Antibody variants against an actinomycete nucleotidyl transferase domain protein

The starting design is an antibody Fv that sits across helices and neighbouring loops of its target, a polymerase nucleotidyl transferase domain-containing protein from Actinomycetes. All structures and binding effects here are computed predictions, and none comes from an experiment.

Target sequence: MSSTYSKRALERVRKHRKEIGDVLAKYGASNPRLFGSVAQGTARPGSDVDILLDLSDGGPGSRLSRLSGIRLELEELLQMPVDVAYDGLLKHGVSASARTQVIAL

Starting design: VH: QVQLVQSGAEVKKPGSSVKVSCKASGYDFDWSLISWVRQAPGQGLEYLGIIGLLYGLLNYNEKFKGRVTITADKSTSTAYMELSSLRSEDTAVYYCARIFEARPNRVSGPNVWGQGTMVTVSS VL: DVVMTQSPLSLPVTLGQPASISCRSSQSLLDDRGDTNLYWFQQRPGQSPRRLIYKASNRSSGVPDRFSGSGSGTDFTLKISRVEAEDVGVYYCMQAIQLPLTFGQGTKLEIK

Co-folded model of the target and the binder:
């Protein structure tokens, strides 16, 4: 059973699906997937919306600047705290549990 | 689709009080902060205070020495600002402005503004 | 309190020419997340303020790309690459690193 906050967050993310895609494309990113407490249905008010994405090697600017830009634009779009991670980090330091409880967008 | 609609213009005498309302629609009121800002004729913008329900934030600009009271009613999605002991220099347009609720001890710049409420204080 | 100082306070500009507005804060606006808590607002005559730029350099939705923000730490700039008639109004910077929120004095942009 998902928390009220998790349901509202998920609905908001799905409502803005196209715009999320447009933001990601601007930074050479793709394949957004929710993970963390919103995806698990356990989020509380103030929880981040955690978004896993793929980054192309040929995108504009450094990886850090692209991730920061994505986070800021998605926070503005969604009006919720957002955190972003890219799939390369999952190979080197992110737990397997983060990969198994995702919601593809 | 977010809108803030404020109560109408008021003319007040010195020493009285005014209470301005700000009704929010199109977003979750509990997740937002409402800030109050005023602008005297021909002058700049001045912060009065802020209320946020998510983390229990309430802050006032000390310049007003306790003359400002900010409240909110969740059931009507309405914030209120009351200014007491009015003086002629309190003549201004009063704005409410919505801020996305940030993490504790953080705020951001307002992204939606009400239409403004002219308050005129004259004898 | 953080003091915000704008210059110039009056900015007459010829249509189609660039415009630049400076804002300086009395302390750094950089937070522990790496975000710069500086905002720019436009107030057209007779209207409510409208946010143009958030976090120093990010344009709000619907803001034309002729507007850009830059700067870090304590020194910030709003630029309009080619001024149009609809750009007439007063421009304010604002800091949100701490309460109370504080604004610059405003810069009145007008067409000469």

Heavy-chain residues carry the prefix H:, light-chain residues carry L:, and target residues have no prefix. Numbering is sequential along each chain and follows no antibody scheme.

In the heavy chain, H:Trp31 lies against Tyr5, Arg8, Arg12 and Met80, while H:Asp28 pairs with Arg8. CDR-H2 reaches Pro45, and CDR-H3 covers the loop from Gln79 to Pro81. The light chain meets the helix bearing Arg71, Leu72, Glu75 and Glu76 through salt bridges and packing.

Variant 1. Aspartate goes in place of H:Asn111, a CDR-H3 residue that hydrogen-bonds to Gln79. The variant ranks worse than the starting design. It has no reliable pose, so the cause is uncertain, but trading a neutral amide for a charge may be costly with the loop arranged as it is here.

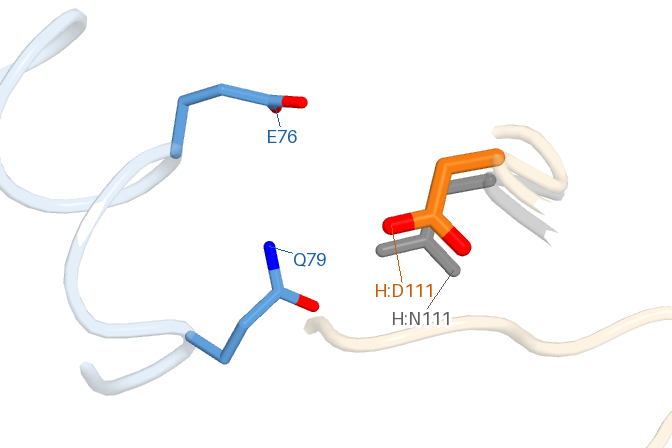
Aspartate in place of H:Asn111 near Glu76 and Gln79, with the old side chain gray, the new one orange and target residues blue. Only one of the repeated predictions is pictured each time, with dashes for its possible hydrogen bonds; the text goes by what most predictions agree on, which may be fewer bonds.

Variant 2. The framework residue L:Tyr54 rests against Glu76, and this variant has aspartate in its place. Predicted affinity is lower. The complex cannot be placed with confidence; plausibly, the change removes a broad ring and brings a negative charge toward an acidic side chain.

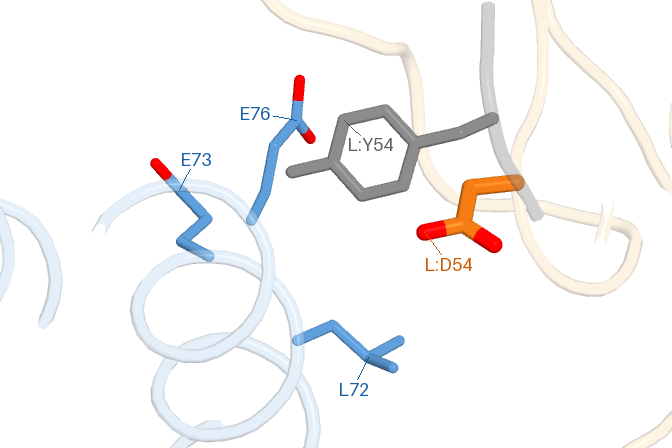
Aspartate in place of L:Tyr54, with Leu72, Glu73 and Glu76.

Variant 3. Glutamate in place of L:Tyr54 exchanges the same ring on Glu76 for a longer acid. It ranks worse than the start. Again the pose is uncertain, and the shared result suggests that extra reach does not make up for the charge or the missing ring.

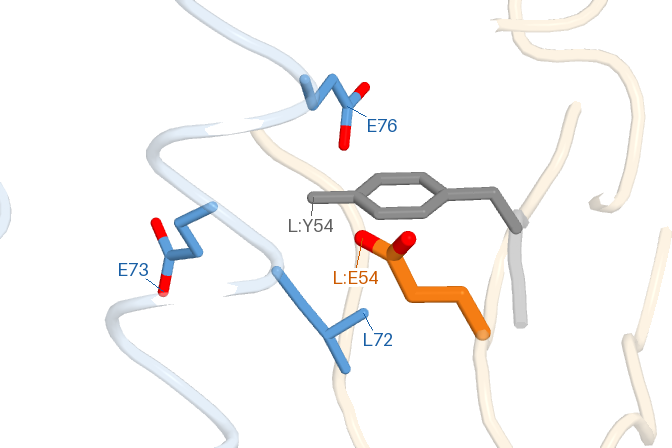
Glutamate in place of L:Tyr54, beside Leu72, Glu73 and Glu76.

Variant 4. In CDR-H2, asparagine stands in place of H:Leu54, which leans on Pro45. The result is lower predicted affinity. No dependable structure emerges, though a polar amide is probably a poorer partner than leucine for proline's nonpolar ring.

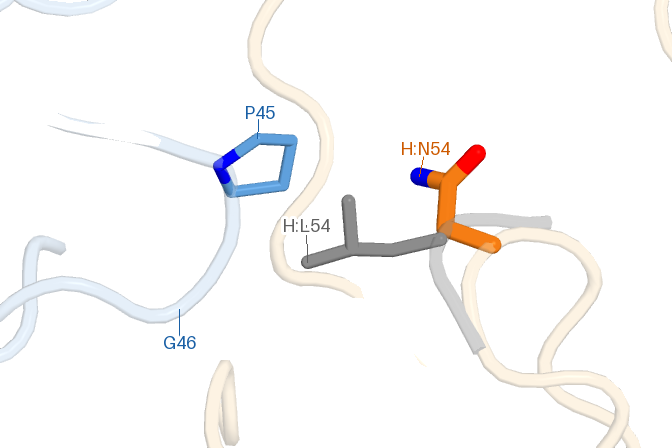
Asparagine in place of H:Leu54, with Pro45 and Gly46.

Variant 5. H:Phe100 in CDR-H3 lies across Gln79, Met80 and Pro81. With asparagine in its place, the design ranks worse. The new contacts are unresolved, but a small polar side chain would be expected to cover much less of this loop.

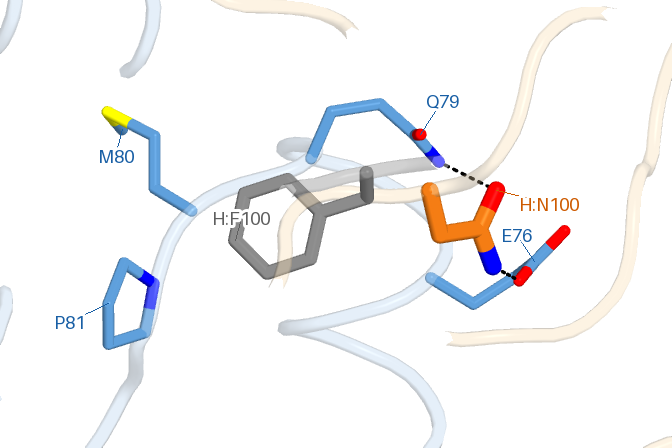
Asparagine in place of H:Phe100, among Glu76, Gln79, Met80 and Pro81.

Variant 6. Leucine in place of H:Phe100 offers an aliphatic side chain where the ring meets Gln79, Met80 and Pro81. Predicted affinity is lower than for the start. With no trustworthy pose, the tentative reading is that nonpolar character alone is insufficient, and that size or flatness matters.

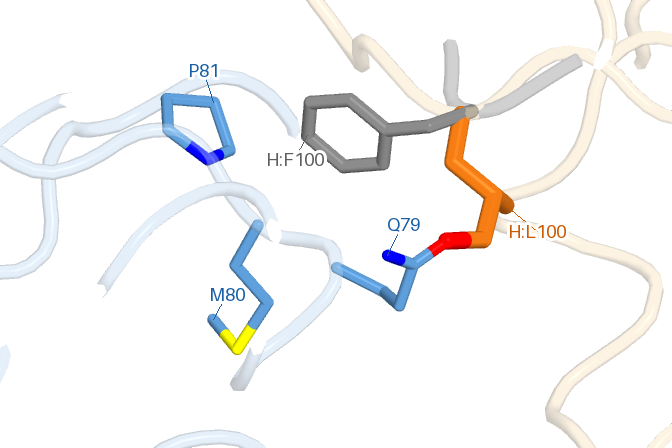
Leucine in place of H:Phe100, with Gln79, Met80 and Pro81.

Variant 7. This variant has tyrosine in place of H:Trp31, the CDR-H1 residue against Tyr5, Arg8, Arg12 and Met80. It ranks worse. Its placement is unclear, but a single ring may be too small to span the patch that tryptophan covers.

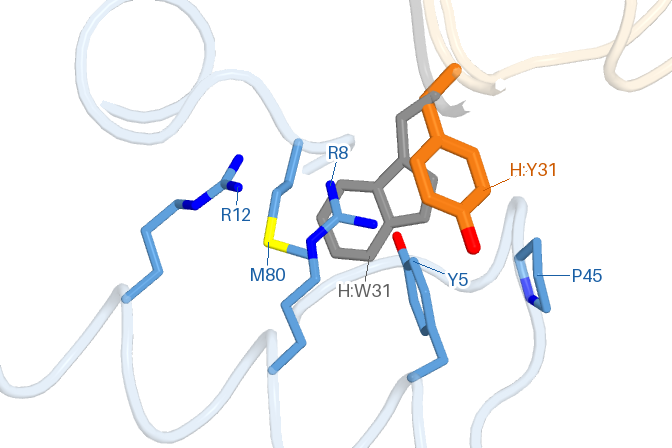
Tyrosine in place of H:Trp31, with Tyr5, Arg8, Arg12, Pro45 and Met80.

Variant 8. Isoleucine goes in place of L:Asp35, which forms a salt bridge from CDR-L1 to Arg71. Predicted affinity is lower, and the start remains the best design so far. Although the geometry is undetermined, isoleucine cannot pair with a charge, so the missing salt bridge is a likely cause.

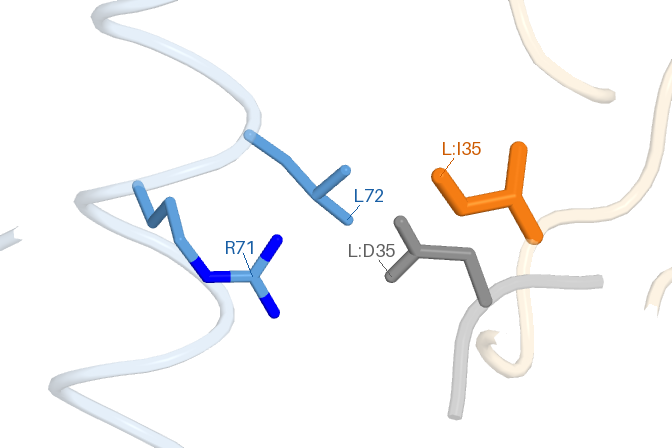
Isoleucine in place of L:Asp35, near Arg71 and Leu72.

Variant 9. Tryptophan in place of H:Phe100 changes the ring that covers Gln79, Met80 and Pro81. This variant ranks better and becomes the best design so far. Tryptophan keeps those contacts and also reaches Glu75. Taken with asparagine and leucine, it suggests that the site rewards a broad aromatic surface.

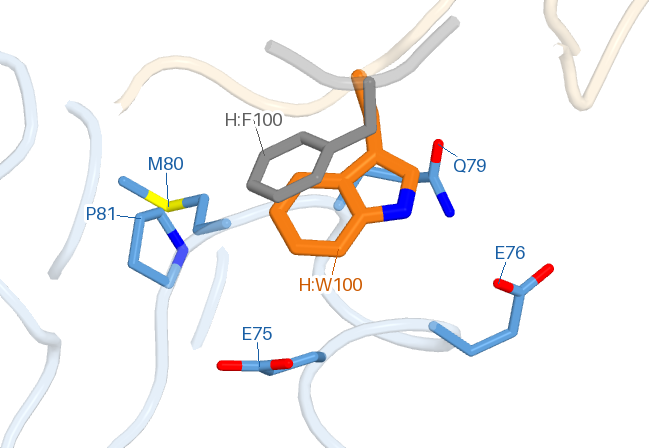
Tryptophan in place of H:Phe100, with Glu75, Glu76, Gln79, Met80 and Pro81.

Variant 10. Arginine stands in place of the new H:Trp100, which touches Glu75, Gln79, Met80 and Pro81. Predicted affinity is far lower. No clear pose results; any attraction to the nearby glutamates apparently cannot replace the packing of a rigid ring.

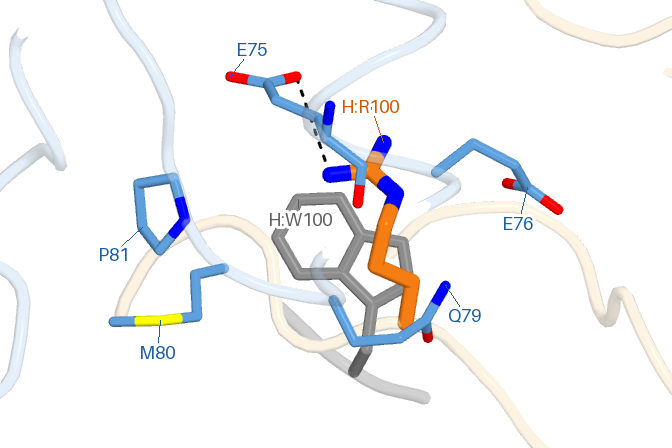
Arginine in place of H:Trp100, beside Glu75, Glu76 and the loop from Gln79 to Pro81.

Variant 11. Threonine in place of H:Trp100 puts a short, branched side chain where the indole meets Glu75 and the adjoining loop. The design ranks far worse, so tryptophan stays. The contacts cannot be assigned, but threonine probably leaves much of that surface uncovered.

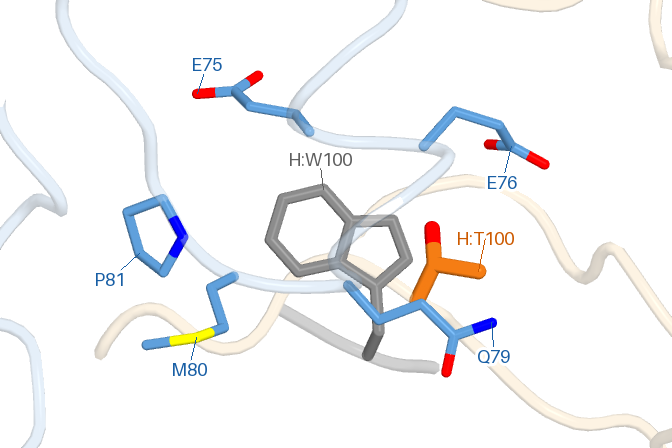
Threonine in place of H:Trp100, with Glu75, Glu76, Gln79, Met80 and Pro81.

Variant 12. In the best design so far, H:Arg103 of CDR-H3 forms salt bridges with Asp48 and Glu75 and rests on Pro81. With glycine in its place, predicted affinity is higher, and the change is carried forward. Glycine only grazes Gly46 and Pro81, and the antibody shifts on the target. H:Trp31 gains packing against Ala9 and Arg12 and a hydrogen bond to the Gln79 backbone. Meanwhile H:Leu54 leaves Pro45, H:Tyr55 loses its hydrogen bond to the Pro45 backbone, and H:Trp100 leaves Pro81. Removing bulk, or freeing the backbone, may allow a fit worth more than the salt bridges.

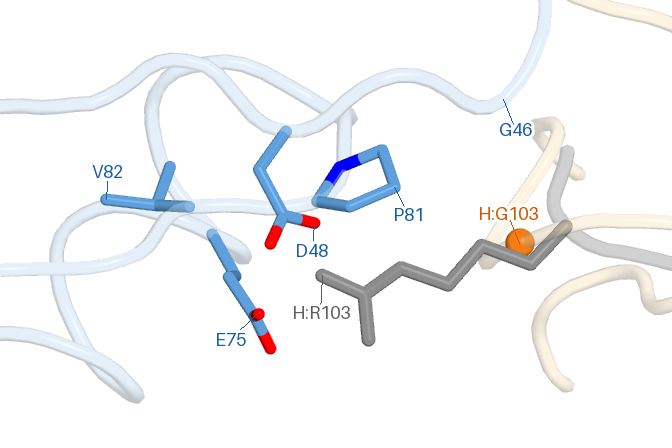
Glycine in place of H:Arg103, with Gly46, Asp48, Glu75, Pro81 and Val82.

Variant 13. Tyrosine goes in place of H:Trp31, which now contacts Tyr5, Arg8, Ala9, Arg12 and Met80 and hydrogen-bonds to the Gln79 backbone. The variant ranks far worse. It yields no reliable pose, but the penalty is larger than in variant 7, perhaps because tryptophan contributes more in the shifted arrangement.

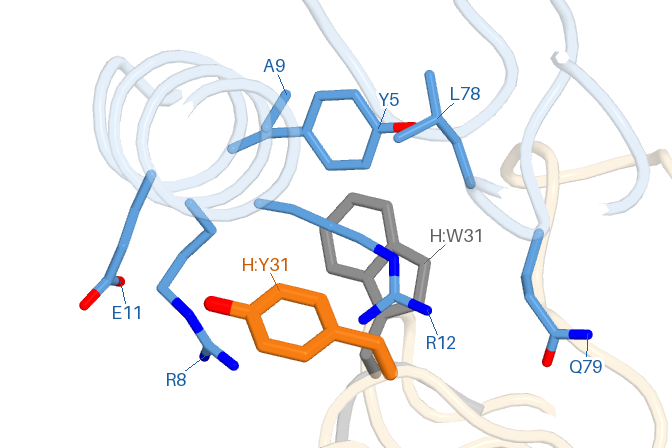
Tyrosine in place of H:Trp31, laid onto the earlier design's pose, with Tyr5, Arg8, Ala9, Arg12 and Gln79.

Variant 14. Aspartate goes in place of H:Asn111, which at this stage only brushes Gln79. Predicted affinity is higher, and the change is kept. Aspartate hydrogen-bonds to Gln79, which seems to outweigh its closeness to the like charge of Glu76. The same change ranks worse in variant 1, so its value evidently depends on the surrounding loop, now carrying H:Trp100 and H:Gly103.

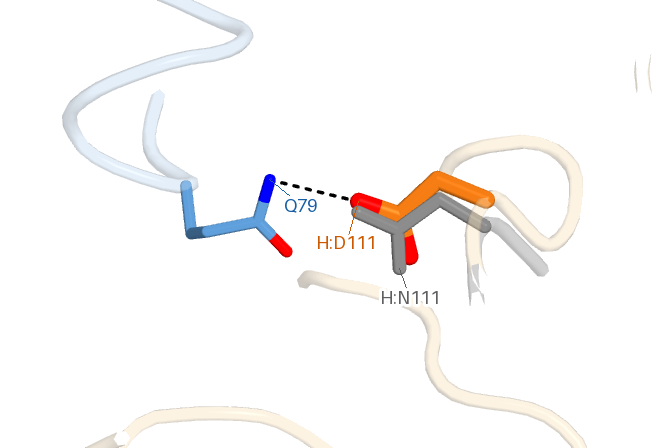
Aspartate in place of H:Asn111, with Gln79.

Variant 15. Leucine stands in place of H:Glu101, a CDR-H3 residue in marginal contact with Pro81. The design ranks better and is the new best design so far. Leucine settles against Pro45 and Gly46, and H:Pro104 also meets Gly46. H:Trp100 trades Glu75 and Met80 for Glu76, while H:Leu54 loses a contact with Tyr5. The gain probably comes from giving an uncharged stretch of target loop a nonpolar partner.

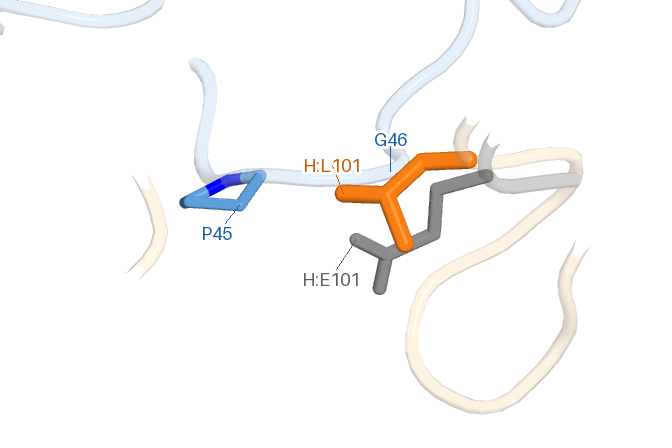
Leucine in place of H:Glu101, beside Pro45 and Gly46.

Variant 16. Leucine in place of H:Gly103 adds a side chain where glycine skims Gly46 and Pro81. Predicted affinity is much lower, and glycine is retained. Leucine finds no consistent target contact. H:Asp28 gains a salt bridge with Arg12, H:Leu54 meets Pro45 and H:Trp100 meets Glu75, but H:Trp31 loses its bond to the Gln79 backbone and H:Tyr55 leaves Tyr5 and Pro45. Like arginine, leucine may obstruct the seating that glycine permits.

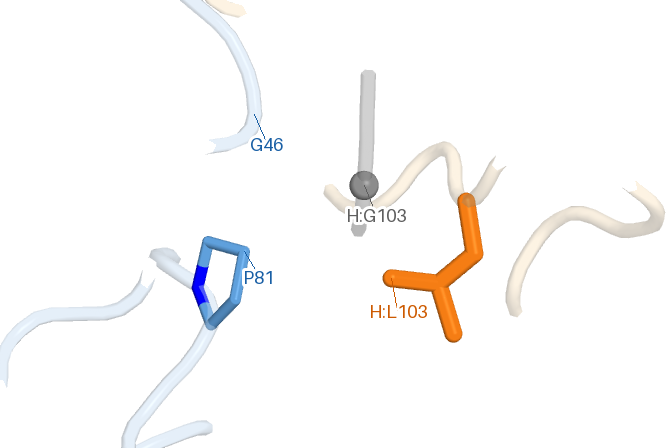
Leucine in place of H:Gly103, with Gly46 and Pro81.

Variant 17. Isoleucine goes in place of H:Trp31, which spans Tyr5, Arg8, Ala9, Arg12 and Met80 and bonds to the Gln79 backbone. This ranks far worse than the best design so far. Isoleucine still touches Arg8, Arg12 and Met80, but it misses Tyr5 and Ala9 and has no side-chain hydrogen-bond donor. Those losses likely explain the drop.

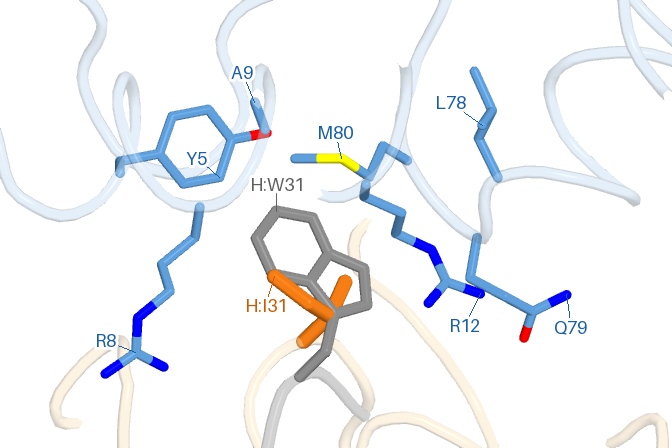
Isoleucine in place of H:Trp31, with Tyr5, Arg8, Ala9, Arg12, Gln79 and Met80.

The best design overall is variant 15, which ranks far better than the start and has a confidently predicted interface. It carries tryptophan in place of H:Phe100, leucine in place of H:Glu101, glycine in place of H:Arg103 and aspartate in place of H:Asn111, all in CDR-H3.

Final design: VH: QVQLVQSGAEVKKPGSSVKVSCKASGYDFDWSLISWVRQAPGQGLEYLGIIGLLYGLLNYNEKFKGRVTITADKSTSTAYMELSSLRSEDTAVYYCARIWLAGPNRVSGPDVWGQGTMVTVSS VL: DVVMTQSPLSLPVTLGQPASISCRSSQSLLDDRGDTNLYWFQQRPGQSPRRLIYKASNRSSGVPDRFSGSGSGTDFTLKISRVEAEDVGVYYCMQAIQLPLTFGQGTKLEIK

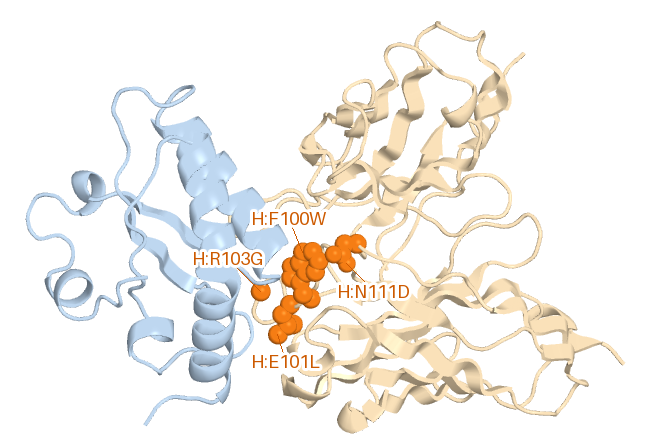
The whole final complex, with the target pale blue, the binder pale orange and side chains that differ from the start as orange spheres.

Against this target, the predictions favor large aromatic side chains at two positions: H:Trp31 on the patch around Tyr5, Arg8, Arg12 and Met80, and H:Trp100 against Glu76 and Gln79. They also favor nonpolar H:Leu101 on Pro45 and Gly46, with H:Gly103 leaving room nearby. Gln79 takes hydrogen bonds from H:Trp31, H:Ser32 and H:Arg98, while H:Asp111 is preferred only in the altered CDR-H3.

Around this core, the modelled interface pairs opposite charges: H:Asp28 and H:Asp30 with Arg8, L:Asp35 with Arg71, L:Arg33 with Asp48 and Glu75, L:Lys55 with Glu75, and L:Arg51 with Glu76. Of these binder residues, only L:Asp35 is tested by a variant. The predictions argue against removing that acid, replacing either tryptophan with a smaller or nonaromatic residue, putting bulk in place of H:Gly103, putting a polar amide in place of H:Leu54, or setting an acid in place of L:Tyr54 opposite Glu76.